Mutating a minibinder against a phage SaV-like protein

The target is a SaV-like protein from an uncultured Caudovirales phage, and the sequence used here may be a single domain of it. Its site is mostly helical, with hydrophobic and aromatic side chains among acidic and basic ones.

Target sequence: MAHTMKLFKKTEWTKPFPEKLEKRVSRIPTAELEMWIDQSIYEVGRCLSGYTKSRDIFYLEEARVGAEALHAVVEELYKRSVK

Starting binder, 94 residues: MEEIAKELDQLKEIHKDILKNRSVTKEQIKRFNELFDSANEKITKALEEAEKNGAPDETIEELKDYLVTLVGMAFIFVILELIFGDDDDDDDDD

Here is the predicted structure of the unmutated complex.
Amino acid sequence: MAHTMKLFKKTEWTKPFPEKLEKRVSRIPTAELEMWIDQSIYEVGRCLSGYTKSRDIFYLEEARVGAEALHAVVEELYKRSVK
Amino acid sequence: MEEIAKELDQLKEIHKDILKNRSVTKEQIKRFNELFDSANEKITKALEEAEKNGAPDETIEELKDYLVTLVGMAFIFVILELIFGDDDDDDDDD
């Protein structure tokens, strides 16, 4: 988990969302994108479960962020695979 | 523990501010890292003490849930930085 803080430091962003998500994901190595799949699936599931238990909108918003990340990763990996 | 919950709430507020403003500032990154390190240390210490003292399973489960929550927020923070953070790619990268 210490590496999570290093990842924050490695990615510095001031540009507007969302036009850049696909572009930024396309620059990430395949191996790293594949690791994000597992974490994204786990986190989306955890957050949706938390939402059903608490009805705290925070969990639903977090799940939405994770889902957008997962979608972008899957689309990019598919694109790389069919080339 | 109430201190752990308070720090997790502060991390949650950082996430809410990022989503509301659609931006990630360097001060938010620094504060997130400080709160993350503090909460992680407190949760780890509390788990160690709970196991040593034979705390109820319910208490240990709550502490583990805090840790899982903390890790999950860190991952989402990385994604929020990816979505809203500074992008070196925009510096005349044609």
């Amino acid at each position: 988990m210490a590496h999570t803080m290093k990842l924050f430091k490695k990615t510095e962003w001031t540009k507007p969302f969302p036009e850049k998500l696909e572009k930024r994901v396309s620059r990430i190595p395949t191996a790293e994108l594949e690791m994000w799949i597992d974490q994204s699936i786990y986190e989306v599931g955890r957050c949706l479960s938390g939402y059903t238990k608490s009805r705290d909108i925070f969990y639903l918003e977090e799940a939405r962020v994770g889902a957008e990340a997962l979608h972008a990763v899957v689309e990019e990996l598919y694109k790389r695979s069919v080339k | 523990m109430e201190e752990i919950a308070k720090e997790l709430d502060q991390l949650k507020e950082i996430h809410k501010d990022i989503l509301k403003n659609r931006s990630v500032t360097k001060e938010q990154i620094k504060r997130f890292n400080e709160l993350f390190d503090s909460a992680n240390e407190k949760i780890t210490k509390a788990l160690e003490e709970a196991e040593k003292n034979g705390a109820p399973d319910e208490t240990i489960e709550e502490l583990k849930d805090y840790l899982v929550t903390l890790v999950g927020m860190a991952f989402i923070f990385v994604i929020l930085e990816l979505i809203f953070g500074d992008d070196d790619d925009d510096d005349d990268d044609d």

The starting binder's first helix meets target F58, E61 and E62. Its third helix runs past target R46, E43, V65 and W36 toward L21 and R24, and ends in an aspartate-rich tail. All structures and binding effects here are computed, and experiments would be needed to confirm them. Each variant is compared with the template, the best design so far, which is initially the starting binder.

L82→M, late in the third helix, and D87→P, in the tail, leave predicted binding about the same. Methionine keeps the leucine's contacts with target L21, R24 and W36 and also reaches I28. Proline gives up the salt bridge to target R24, but the pose shifts and binder D90 pairs with target R27, which may compensate.

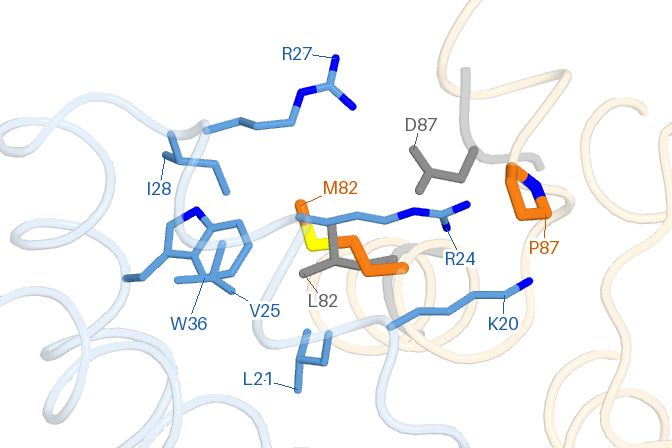
L82→M and D87→P near target L21, R24, I28 and W36, with old side chains gray, new ones orange and target residues blue. Throughout, dashed lines are the polar contacts of just the one model drawn; the text counts only contacts that most of the models share.

F36→Y in the second helix, with D87→S in the tail, is predicted to be tolerated. Neither ring at binder position 36 makes a lasting contact. Serine only grazes target R24, suggesting that the aspartate's salt bridge is dispensable.

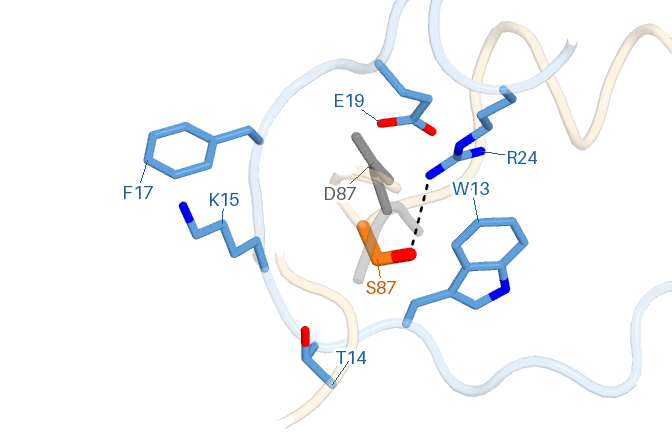
D87→S with target F17 and R24, the old binder laid onto the new pose.

With L19→M in the first helix and V68→A in the third, expected affinity hardly moves. Methionine stays against target E61 and extends to F58, while the smaller alanine largely withdraws from target Y42 and R46. The backbone of binder G85 gains a hydrogen bond to target K20. Gains and losses may cancel.

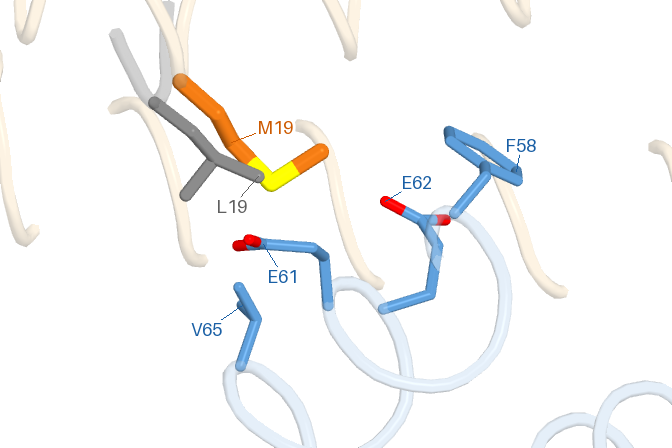
L19→M beside target F58, E61, E62 and V65.

K12→E in the first helix and D89→P in the tail make no appreciable difference to predicted binding. Reversing the charge removes a salt bridge to target D56, but in a shifted pose the glutamate stays against target F58 and hydrogen-bonds to Y59, a plausible substitute. Binder position 89 has no stable contact before or after.

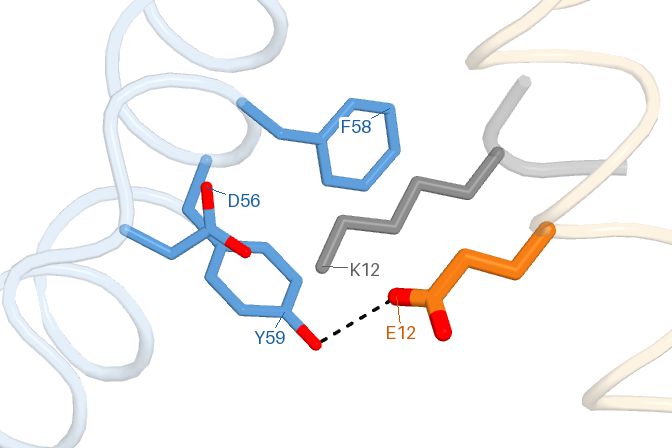
K12→E beside target D56, F58 and Y59.

The third-helix pair V68→A and E81→I is predicted to be neutral. Alanine again loosens the contact with target Y42 and R46. The glutamate only brushed target R24, whereas the isoleucine hydrogen-bonds to it through the backbone. The template is still the starting binder.

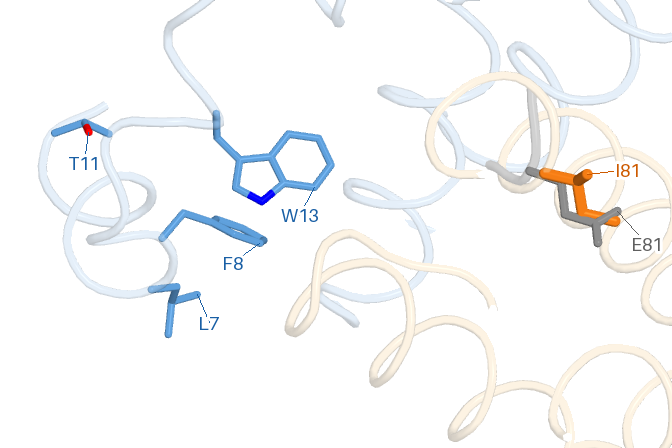
E81→I with target L7, F8, T11 and W13.

Predicted binding is stronger with L19→R in the first helix and L82→M in the third. Leucine 19 simply rested against target E61. Arginine lies along target F58 and E61 and forms salt bridges with E61 and E62, bringing positive charge to an acidic patch. M82 adds target I28 but loses its backbone hydrogen bond to R24, while binder G85 gains one to target K20. Since L82→M brought no gain in its earlier pairing, arginine is the likelier cause, though it is not tested alone. Both mutations enter the template.

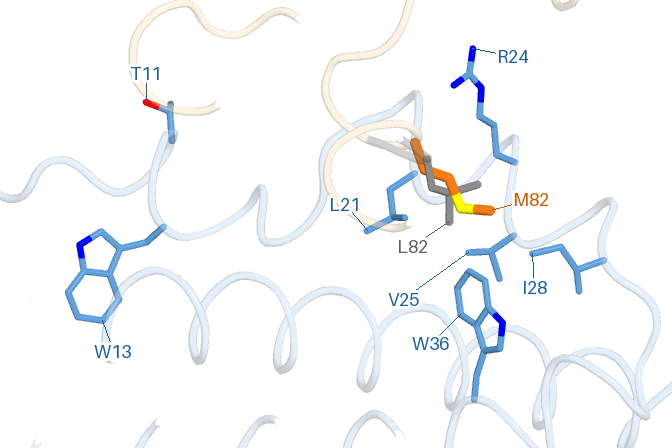
L82→M among target L21, R24, V25, I28 and W36.

V71→T and F75→W, both in the third helix, are predicted to be tolerated without benefit. Threonine skims target Q39 as valine did. Tryptophan keeps the phenylalanine's contacts with target Q39 and S40 and trades W36 for E43, G66 and A69, so this surface seems to accept either aromatic ring. The template is unchanged.

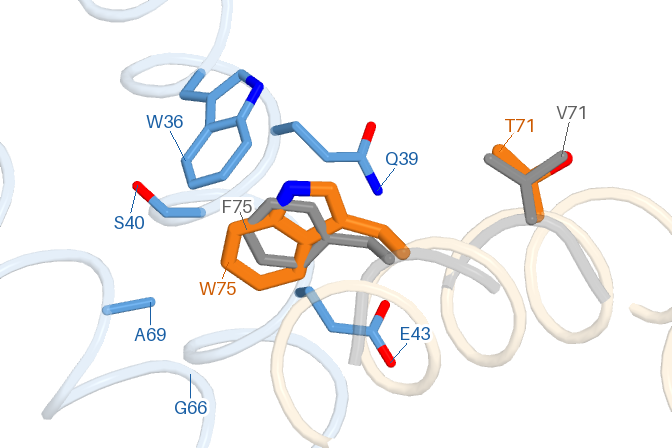
F75→W and V71→T with target W36, Q39, S40, E43 and A69.

Restoring the first-helix leucine with R19→L, alongside I83→K at the end of the third helix, is expected to reduce affinity. The salt bridges to target E61 and E62 disappear. Lysine pairs with target E68 but abandons the isoleucine's hydrophobic contact with L21, and the tail loses links to target K20 and R24. Either mutation could be responsible.

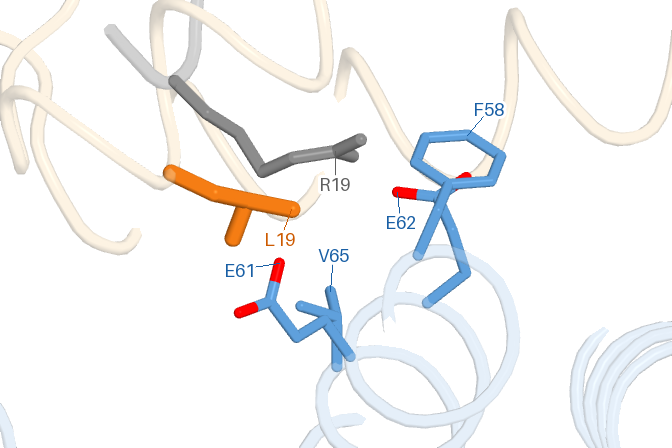
R19→L beside target F58, E61, E62 and V65.

R19→S in the first helix and F75→S in the third are predicted to be severely damaging. The variant cannot be placed reliably on the target, so its contacts are unknown. Serine presumably replaces neither the arginine's pairing with target E61 and E62 nor the ring that covered target W36, Q39 and S40.

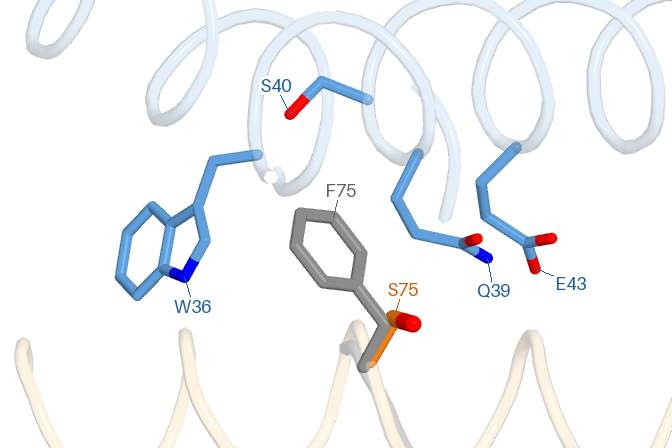
F75→S with target W36, Q39, S40 and E43, the variant laid onto the template's pose.

Together, I79→A in the third helix and G85→Y in the following loop are expected to enhance affinity. Alanine keeps target W36 but no longer reaches V65 or A69, and the backbone hydrogen bond at binder position 85 moves from target K20 to R24. Binder R19, M82 and I83 gain contacts with target V65, V25 and E68, respectively, while binder V68 loses target Y42, and binder T69 and D86 lose hydrogen bonds. A smaller residue at 79 may let the helix settle differently, but the two effects cannot be separated. This becomes the template.

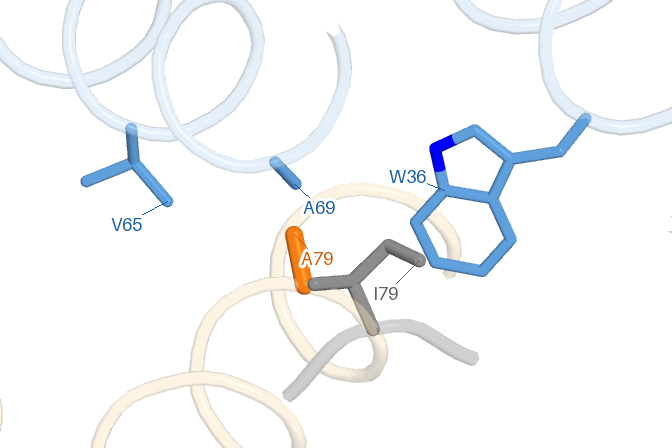
I79→A with target W36, V65 and A69.

Predicted binding holds level with K16→I in the first helix and D87→W in the tail. Isoleucine leans on target F58 as lysine did, so a nonpolar surface seems sufficient there. Tryptophan lies against target R24, which the aspartate hardly reached, and binder K12 pairs with target D56, without net benefit.

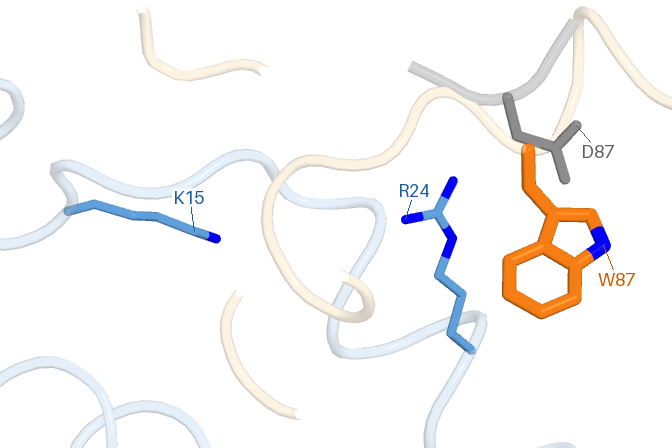
D87→W with target K15 and R24.

R19→E in the first helix, combined with D91→L in the tail, makes predicted binding weaker. Glutamate puts negative charge close to target E61 and E62, where arginine formed salt bridges. Binder position 91 has no settled contact in either form, so repulsion at 19 is the likely explanation, despite a few contacts gained elsewhere.

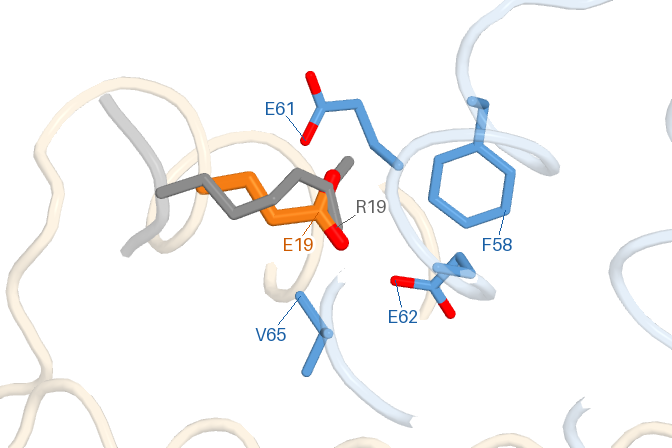
R19→E beside target F58, E61, E62 and V65.

Expected affinity falls sharply with V68→W and I83→N in the third helix. No dependable binding arrangement emerges. Tryptophan may be too bulky where valine met target R46, or asparagine too polar where isoleucine met target L21 and E68.

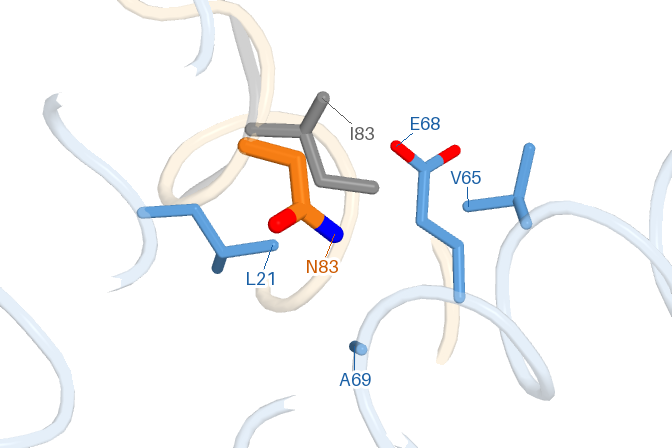
I83→N with target L21, V65, E68 and A69, the variant laid onto the template's pose.

T69→Q and E81→I, both in the third helix, are predicted to be advantageous. The contacts do not explain why. Binder position 69 still only grazes target R46, and 81 keeps its backbone hydrogen bond to target R24. Binder R19 even loses its salt bridge to target E61, and binder A79 its contact with target W36. Glutamine generally suits a helix better than threonine, which might help. Both mutations are carried forward.

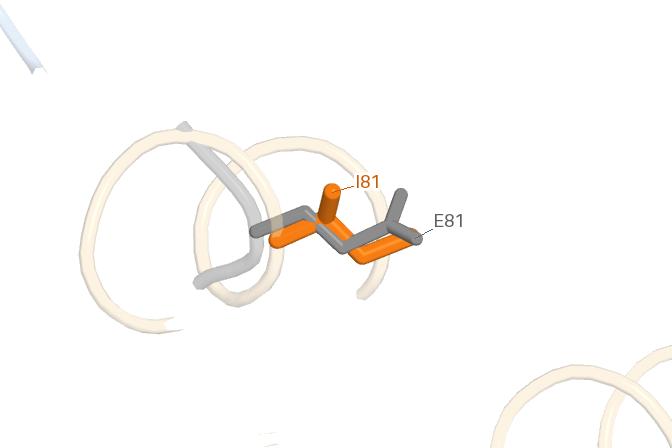
E81→I, with no target residue near enough to be drawn.

Predicted binding is weaker for V78→Y in the third helix with D87→P in the tail. Tyrosine touches target W36 as valine did, but the pose shifts and binder V68 leaves target R46. Proline removes a salt bridge to target K20. Because D87→P was tolerated earlier, the bulkier tyrosine is the more likely cause, although the template has since changed.

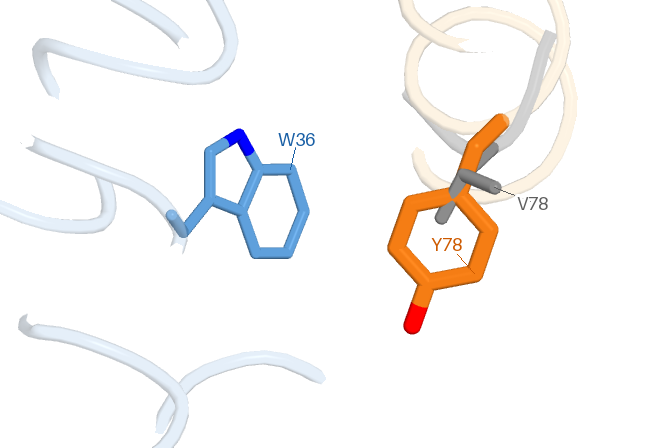
V78→Y beside target W36.

R22→H, in the loop after the first helix, and I76→T, in the third helix, are expected to reduce affinity greatly. Histidine makes a faint contact with target W13, where arginine had no regular partner. Threonine stays against target E62 and V65 and hydrogen-bonds to E62, but loses E43. The smaller, more polar side chain probably fills this central position poorly, though the histidine may also contribute.

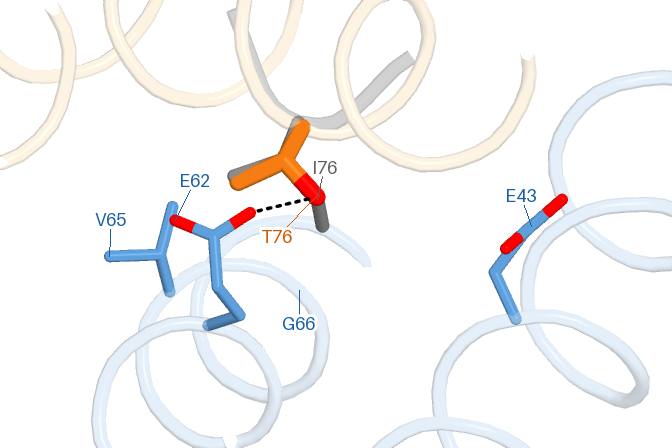
I76→T among target E43, E62, V65 and G66.

The best design overall carries L19→R, T69→Q, I79→A, E81→I, L82→M and G85→Y. Its predicted binding is much stronger than the starting binder's, and its interface is modelled with confidence.

Final binder: MEEIAKELDQLKEIHKDIRKNRSVTKEQIKRFNELFDSANEKITKALEEAEKNGAPDETIEELKDYLVQLVGMAFIFVALIMIFYDDDDDDDDD

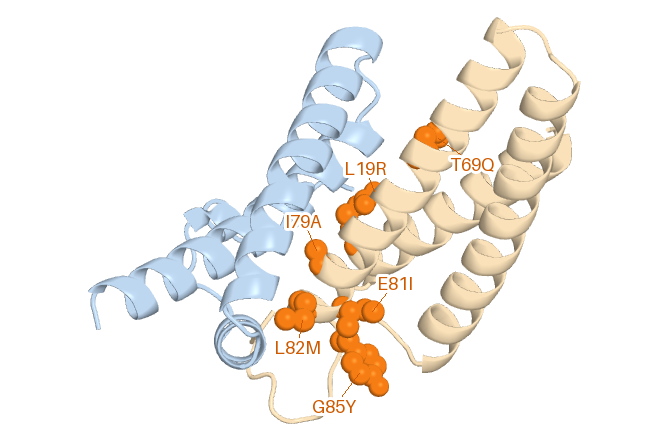
The final complex, with the target pale blue, the binder pale orange and side chains that differ from the start as orange spheres.

The predictions favor a binder that joins a charged contact on its first helix to a largely hydrophobic face on its third, although every mutation was tested in a pair. At target E61 and E62 they favor arginine at binder position 19, with binder H15 also hydrogen-bonding to target E62. Binder positions 12 and 16 rest against target F58 and accept some variation.

Along the third helix, the predictions favor an aromatic ring at 75 over target Q39 and S40, isoleucine at 76 against target E43, E62 and V65, and a hydrophobic residue at 83 against target L21. Binder L80 also meets target V65. Modest side chains suit binder positions 68, 78 and 79. Binder residues 81, 82 and 85 hold target R24 through their backbones, and binder D86 and D87 pair with target K20, though 87 is often replaceable. The changes to avoid, judging by the variants with weaker predicted binding, are loss or reversal of the positive charge at 19, polar replacements at 75, 76 or 83, and bulky rings at 68 or 78.